Substitutions in a minibinder against a carboxymuconolactone decarboxylase family protein

The target was a carboxymuconolactone decarboxylase family protein from Gammaproteobacteria.

Target sequence: MLQRIDFVKSHTSAFNTMLQMENYLSDISIGYKLKGLIKIRASMLNECAFCIDMHTSQARAKGESEQRIYALSAWRKSKLFNEEERIALALTEEITLTNPQDLSDQTYQQGLEQFGEKGFVEIIMQITAINAWNRIAIATRMEKSADGE

Starting binder sequence: DDDDEEVREEFKEALEEFMELLERAQERYEEAKKNGDKEKVKKLSKLMSRFVEYLFDLLDARDDPRDRDAEKLFEEQKELMKEFKEVD

Modelled complex:
């Protein structure tokens, strides 16, 4: 596969701009476990192998079950996710996949009821950030760091 | 928890400091490439990869801090800074 731009090593100012977004996300009210589901699901939807590998590994290291990760591709038909998680996953899909339909009024209202206005904005920002990372990683064919050669 | 909040703030400070350090490492990396210093290019490339892994570990730790995680991360910080200073 053709090697592409080394985003991280050759464009650190752009990389640091993305890290400022992550700095904001580290202070939001949305818990680690829910952020993980959002990041994994968005990465699955965008078919970002690098991001899937990173975020599933991080979630498992903090106690997320493999069974729940496997079920994310069919979360609507799974009993492994509670109502808060289901609403966040619906938001993730409808904000990530804007064609042929954008975020529905029903999911918007459920998001506001579940998370409040501030929490809903925080989820929007988390979804936006992971989608940006997915695009960067795919466009530059980002790879996990390796020792030496 | 108040102890967790103090650790989370220390991670935030470390994150911001290492973002600046990464930019400095890139400047030295580009200079080494311009000068044809292949060994320094290799050392800095490897070190920058470790900086990036460290930055992501800091972000992850801020969301779910642990005392043991903090000790390991701050020890790694010291090692990375020492290695960077030793690159001539």
């Amino acid at each position: 596969m053709l090697q592409r731009i080394d985003f991280v090593k050759s464009h650190t100012s752009a990389f640091n701009t993305m890290l400022q977004m992550e700095n904001y996300l580290s202070d939001i009210s949305i818990g680690y476990k829910l952020k993980g589901l959002i990041k994994i699901r968005a990465s699955m939807l965008n078919e970002c192998a690098f991001c899937i590998d990173m975020h599933t590994s991080q979630a498992r290291a903090k106690g997320e079950s493999e069974q729940r990760i496997y079920a994310l591709s069919a979360w609507r038909k799974s009993k492994l996710f509670n109502e808060e998680e289901r609403i966040a996953l619906a938001l993730t899909e409808e904000i990530t996949l804007t064609n042929p339909q954008d975020l529905s009024d029903q999911t918007y209202q459920q998001g506001l009821e579940q998370f409040g206005e501030k929490g809903f904005v925080e989820i929007i920002m988390q979804i936006t950030a992971i989608n940006a990372w997915n695009r960067i990683a795919i466009a530059t064919r980002m790879e996990k760091s390796a020792d030496g050669e | 928890d108040d102890d967790d909040e103090e650790v989370r703030e220390e991670f935030k400070e470390a994150l911001e400091e290492f973002m600046e350090l990464l930019e400095r490492a890139q400047e030295r990396y580009e200079e080494a490439k311009k000068n044809g210093d292949k060994e320094k290019v290799k050392k800095l490339s490897k070190l920058m990869s470790r900086f990036v892994e460290y930055l992501f570990d800091l972000l992850d730790a801020r969301d779910d801090p642990r005392d043991r995680d903090a000790e390991k991360l701050f020890e790694e910080q010291k090692e990375l800074m020492k290695e960077f200073k030793e690159v001539d």

All structures and effects below were computed, and none was measured by experiment.

Candidate 1. Changing binder Met19 to Ser and Asp63 to Tyr was worth a look, because it impaired predicted binding. In helix 1, serine kept the backbone hydrogen bond to target Asn16 but lost methionine's packing against target Asn16, Leu19 and Gln20. In helix 2, tyrosine still touched target Tyr32 but gave up the salt bridge to target Lys35. Either loss could have mattered. The starting design remained the reference.

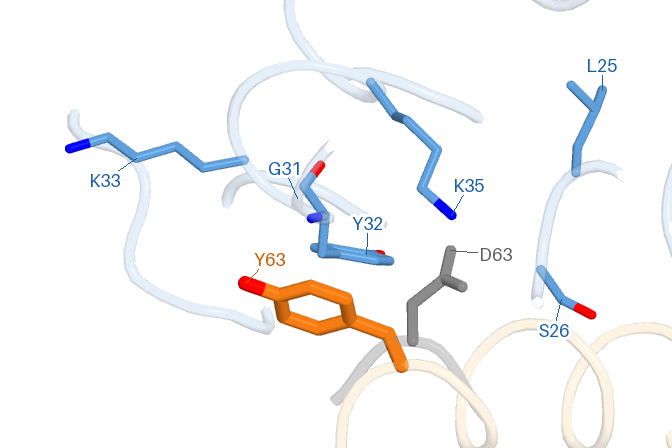
Asp63 to Tyr near target Tyr32 and Lys35, with the old side chain gray, the new one orange and target residues blue. Here and below, any dashes link polar atoms that lie close in one sampled model; the text counts only contacts that most of the models share.

Candidate 2. With Val52 to Ser applied, predicted binding was reduced. Both side chains reached from helix 2 to target Val8 and Phe15, so the likely cost was placing a hydroxyl against a nonpolar patch. Valine was retained.

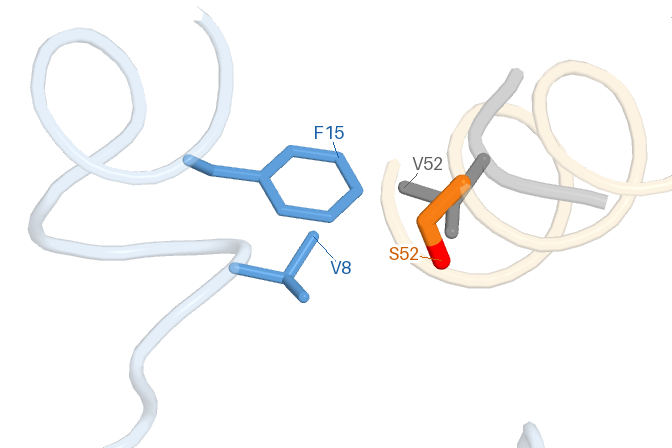
Val52 to Ser, with target Val8 and Phe15.

Candidate 3. For Lys42 to Tyr with Phe56 to Arg, the computed effect on binding was essentially null. Position 42 in helix 2 made no lasting target contact either way. Phe56, in the same helix, had rested against target Phe15, whereas arginine only grazed target Met54 and Gln58. The contacts did not explain why this loss was tolerated. Neither substitution was kept.

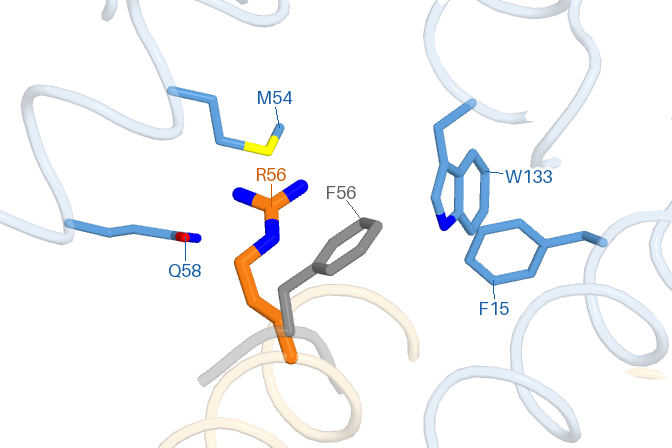
Phe56 to Arg, with target Phe15, Met54, Gln58 and Trp133.

Candidate 4. Glu30 to Gly with Phe56 to Val deserved a look, because it severely impaired predicted binding. The binder could not be placed reliably, leaving no new contacts to interpret. Glu30 had not engaged the target, but glycine may have destabilized helix 1, while valine removed the ring that met target Phe15. The pair was discarded with the cause unresolved.

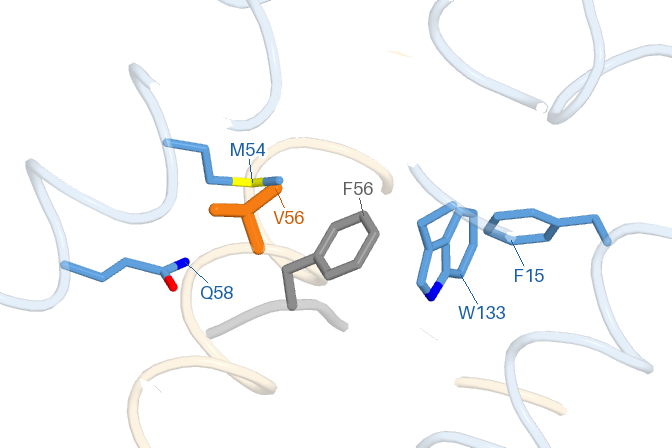
Phe56 to Val, with target Phe15, Met54, Gln58 and Trp133.

Candidate 5. With Asp69 to Lys applied, predicted binding was maintained. This loop position had no persistent target contact with either charge. Elsewhere, binder Asp60 and Asp64 gained contacts with target Lys62, and binder Lys12 lost its salt bridge to target Asp27. The reference was unchanged.

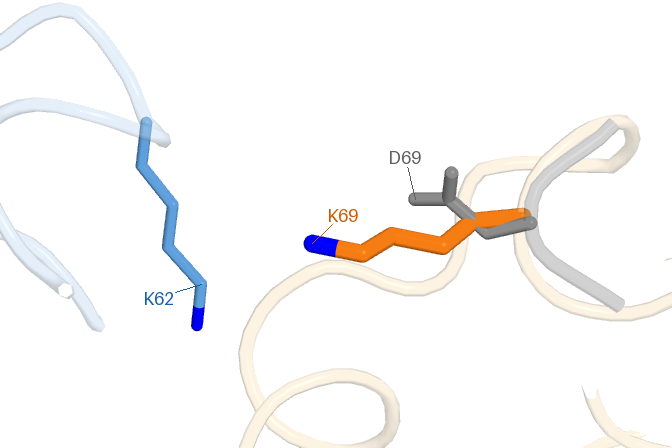
Asp69 to Lys, with target Lys62.

Candidate 6. For Lys12 to Gln with Asp63 to Ser, the computed effect on binding was strongly favorable. Position 12 in helix 1 traded its salt bridge to target Asp27 for a hydrogen bond to target Asn23. Position 63 left target Tyr32 and Lys35 to sit against target Ser26. Binder Phe56, Leu59 and Asp64 gained packing against target Leu19, Asn23 and Tyr32, respectively. The smaller, neutral side chains may have let the helices settle better, though neither was tested alone. This became the reference.

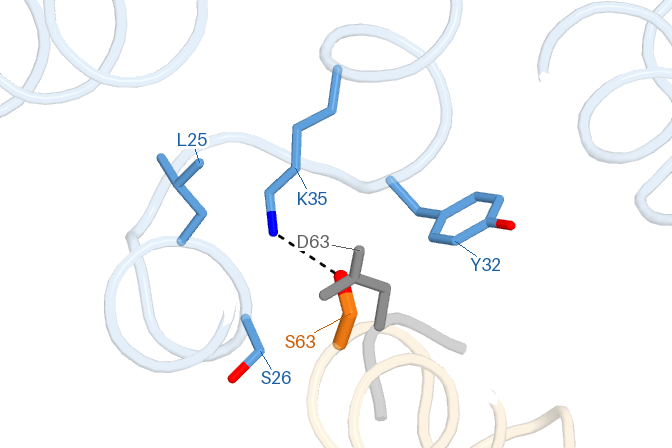
Asp63 to Ser, with target Ser26, Tyr32 and Lys35.

Candidate 7. Leu59 to Lys merited a look, because it sharply weakened predicted binding. Leucine in helix 2 had lain against target Glu22 and Asn23. Lysine kept only the Glu22 contact and brought its positive charge close to target Lys39, probably causing repulsion. Binder Asp60 also lost its bonds to target Tyr32 and Lys62. Leucine was retained.

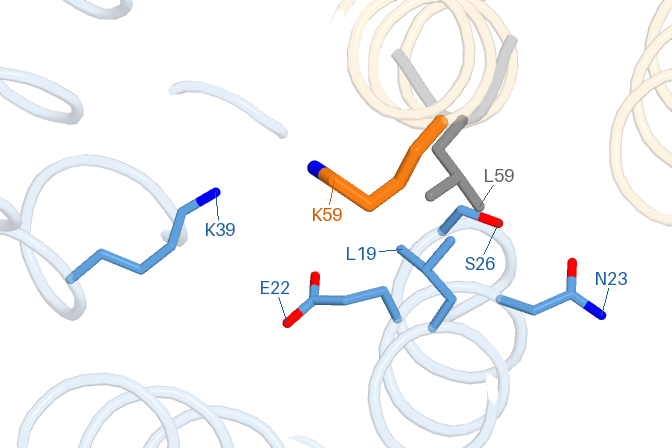
Leu59 to Lys, with target Glu22, Asn23 and Lys39.

Candidate 8. With Arg8 to Lys applied, binding was predicted to hold steady. Both residues formed a salt bridge from helix 1 to target Asp27, suggesting that either positive group served. The substitution was not carried forward.

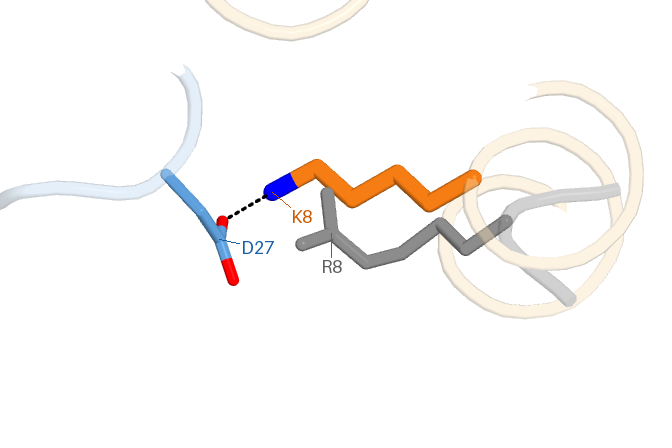
Arg8 to Lys, with target Asp27.

Candidate 9. For Arg62 to Lys, the computed effect on binding was favorable. Arginine in helix 2 had hydrogen bonded to target Asn23 and Ser26, while lysine simply leaned against Ser26. Losing hydrogen bonds did not explain a gain, although the slimmer side chain may have fitted more easily while keeping its charge near target Asp27. This became the reference.

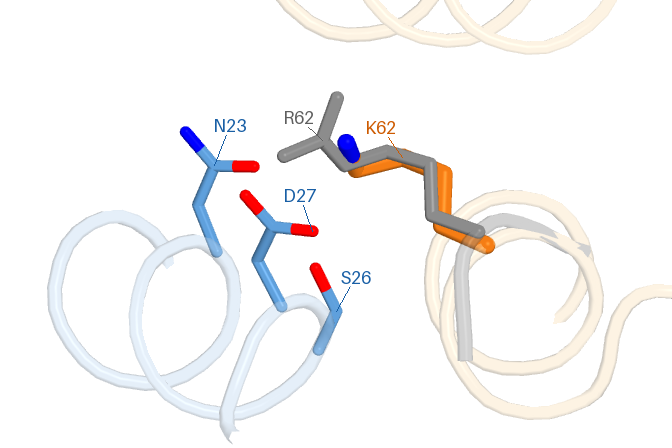
Arg62 to Lys, with target Asn23, Ser26 and Asp27.

Candidate 10. Asp88 to Asn was worth noting, because it did not appreciably move predicted binding. The binder's last residue lay away from the target in both forms, so its charge probably mattered little. The reference stood.

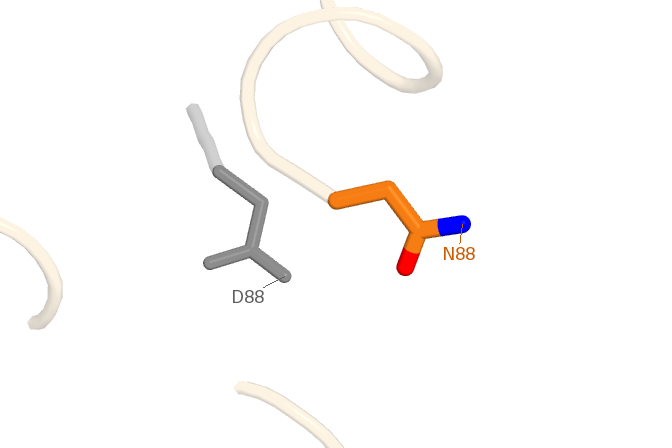
Asp88 to Asn, with no target residue close enough to draw.

Candidate 11. With Leu22 to Arg and Tyr29 to Phe applied in helix 1, predicted binding was greatly reduced. Arginine kept leucine's contacts with target Thr12 and Phe15 and added a hydrogen bond to the backbone of target Val8. Position 29 lost only a glancing contact with target Lys9. Burying a charge beside target Phe15 seemed the likelier cause, but it was not isolated. Both were dropped.

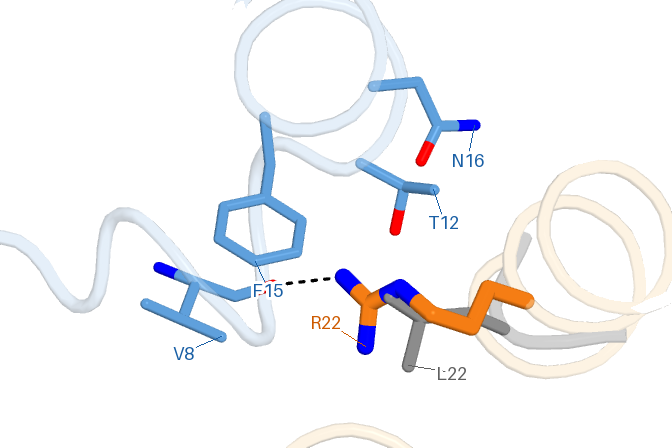
Leu22 to Arg, with target Val8, Thr12 and Phe15.

Candidate 12. For Phe56 to His with Lys62 to Glu, the computed effect on binding was strongly unfavorable. Phenylalanine in this reference met target Phe15, Leu19 and Trp133, whereas histidine just brushed target Gln58. Glutamate added a hydrogen bond to target Ser26 but put a negative charge near target Asp27. Since candidate 3 had tolerated losing Phe56, the charge reversal may have contributed substantially. Neither was kept.

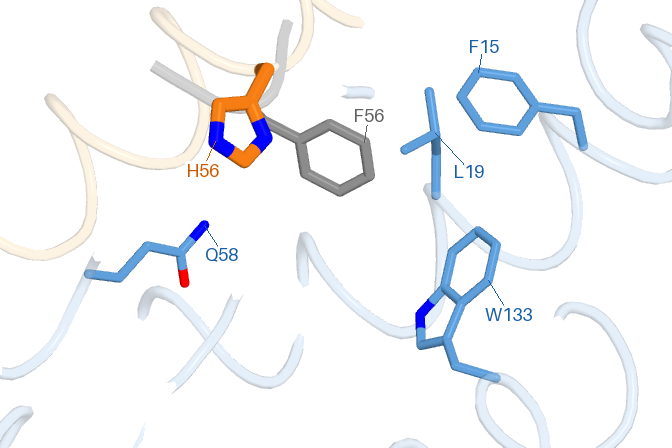
Phe56 to His, with target Phe15, Leu19, Gln58 and Trp133.

Candidate 13. Met19 to Thr with Val52 to Ala was worth a look, because it left predicted binding about level. Threonine held on to target Asn16 but lost target Leu19 and Gln20, and alanine kept target Phe15 but lost target Val8. New contacts, including binder Phe56 with target Met54 and binder Leu59 with target Leu19, may have compensated. Alongside candidate 2, this suggested that position 52 tolerated shrinking better than polarity. The reference stayed.

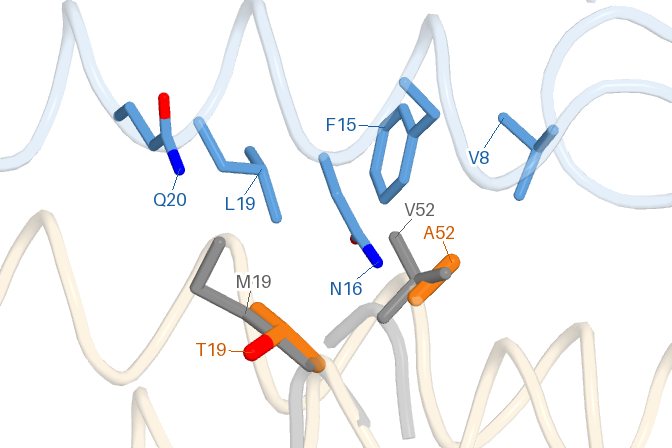
Met19 to Thr and Val52 to Ala, with target Val8, Phe15, Asn16, Leu19 and Gln20.

Candidate 14. With Met19 to Ser and Gln26 to Tyr applied, predicted binding fell steeply. Serine again lost methionine's packing. Tyrosine in helix 1 still covered target Lys9, Ser10 and Thr12 and bonded to the Ser10 backbone, but lost glutamine's hydrogen bonds to the backbone and side chain of target Thr12. An amide, able to both donate and accept, probably suited this site better, though the two effects were not separated. Both were rejected.

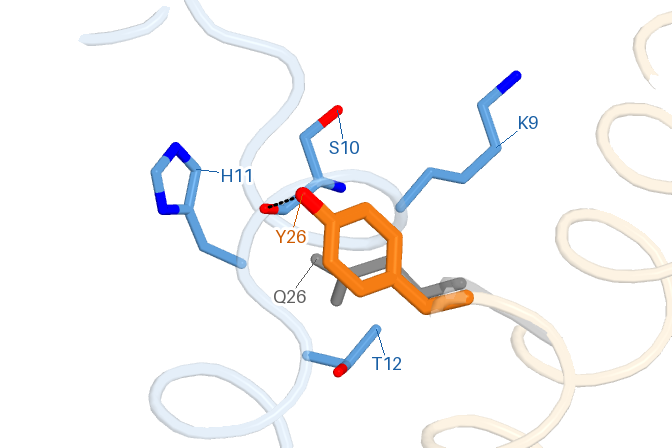
Gln26 to Tyr, with target Lys9, Ser10, His11 and Thr12.

Candidate 15. For Leu15 to Phe, the computed effect on binding was roughly null. The ring in helix 1 kept leucine's contact with target Asn23 and also reached target Leu19. There was apparently room for extra bulk but little reward, and leucine stayed.

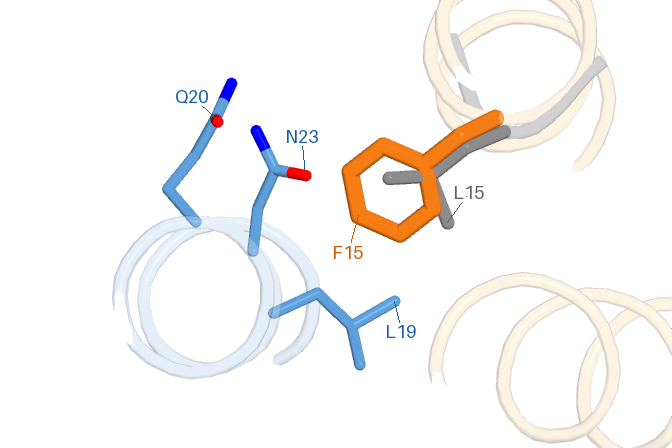
Leu15 to Phe, with target Leu19, Gln20 and Asn23.

Candidate 16. Tyr29 to Gln with Arg66 to Asp deserved a look, because it improved predicted binding. Position 29 lost its faint contact with target Lys9, and loop position 66 made no stable target contact before or after. However, binder Asp64 and Asp67 gained contacts with target Lys62, and binder Lys46 met target Asp147. A more acidic loop may have been drawn toward the target lysine, although neither substitution could be credited alone. This became the reference.

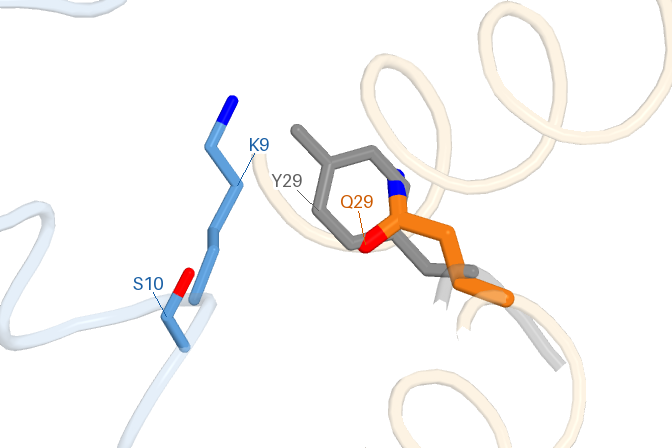
Tyr29 to Gln, with target Lys9 and Ser10.

Candidate 17. With Ser49 to Asn and Lys62 to Gln applied, predicted binding was much reduced. In helix 2, asparagine kept serine's hydrogen bond to target Lys9 and touched target Ser145, but lost the bond to target Asp147. Glutamine bonded to target Asn23 but gave up the salt bridge to target Asp27 that lysine made in this reference. Losing links to both aspartates plausibly contributed, as did shifted contacts along helix 1. Neither was kept.

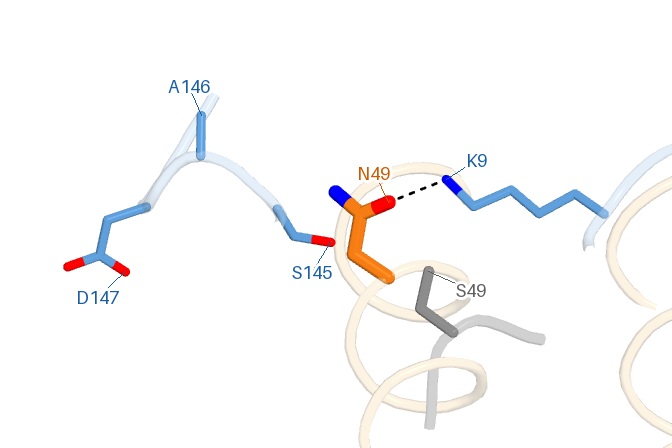
Ser49 to Asn, with target Lys9, Ser145 and Asp147.

Candidate 18. For Leu22 to Ile with Met48 to Ala, the computed effect on binding was unfavorable. Isoleucine still touched target Thr12 and Phe15, and alanine in helix 2 still touched target Lys9. Altered branching and a shorter side chain may have loosened the fit, since binder Phe56 and Leu59 lost contact with target Leu19 and Asn23, respectively. The reference stood.

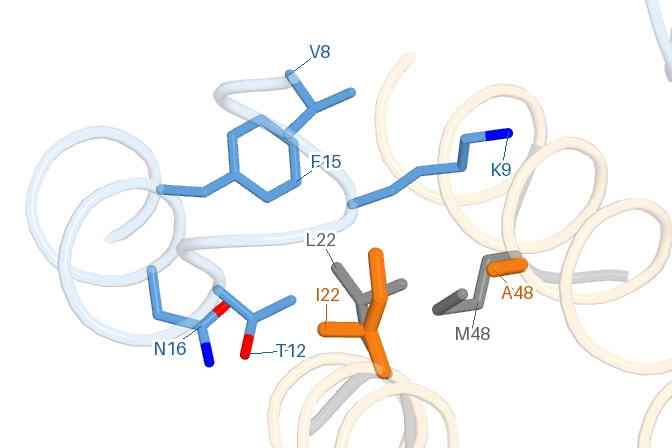
Leu22 to Ile and Met48 to Ala, with target Lys9, Thr12 and Phe15.

Candidate 19. Met19 to Thr with Glu23 to Asn merited a look, because it impaired predicted binding. Threonine again lost target Leu19 and Gln20. Asparagine in helix 1 kept glutamate's hydrogen bond to target Asn16 and replaced packing against target Thr12 with a hydrogen bond. Because Thr19 had been tolerated in candidate 13, Asn23 in the binder was a suspect, but the partner substitution and reference both differed. The pair was dropped.

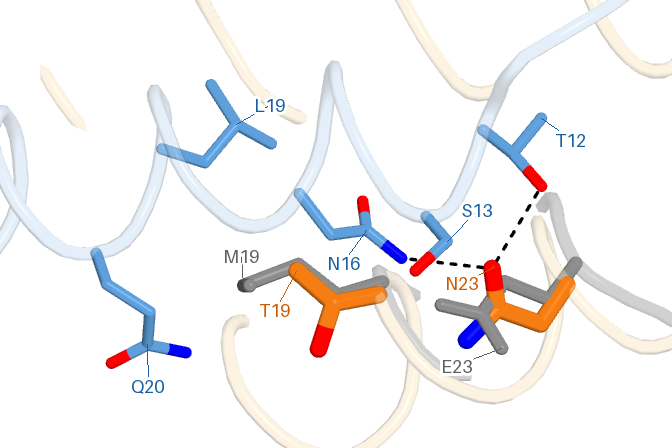
Met19 to Thr and Glu23 to Asn, with target Thr12, Asn16, Leu19 and Gln20.

Candidate 16 was the best overall, with a confidently modelled interface and predicted binding far better than the start. It carried Lys12 to Gln, Tyr29 to Gln, Arg62 to Lys, Asp63 to Ser and Arg66 to Asp.

Final binder sequence: DDDDEEVREEFQEALEEFMELLERAQERQEEAKKNGDKEKVKKLSKLMSRFVEYLFDLLDAKSDPDDRDAEKLFEEQKELMKEFKEVD

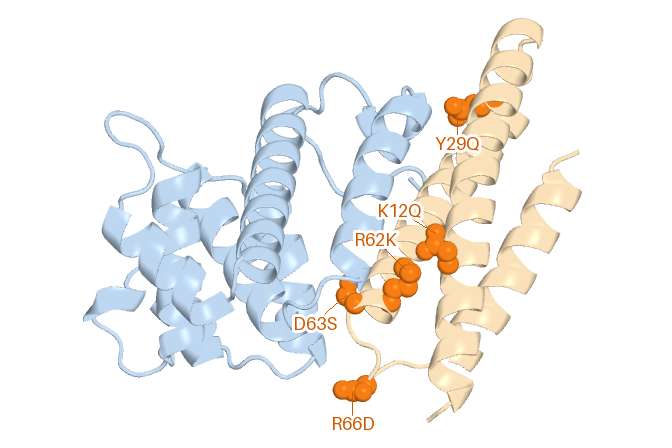
The final complex, with the target pale blue, the binder pale orange and side chains that differ from the start as orange spheres.

The predictions favored a nonpolar center, with binder Met19, Leu22, Val52, Leu55 and Phe56 covering target Val8, Phe15 and Leu19, and binder Leu59 beside target Glu22 and Asn23. Positions 19, 52 and 56 each tolerated a replacement within a pair, so their exact identities were less certain.

Around that center, the models favored neutral polar binder residues: Gln12 at target Asn23, Gln26 at target Ser10 and Thr12, Ser49 at target Lys9 and Asp147, and a small Ser63 near target Tyr32. They also favored matched charges, with binder Lys62 facing target Asp27 and an acidic binder loop facing target Lys62. Much of this rested on paired substitutions.

The clearest choices to avoid were lysine at binder position 59 and serine at 52. Paired results also argued against serine at 19, arginine at 22, tyrosine at 26 and loss of the positive charge at 62.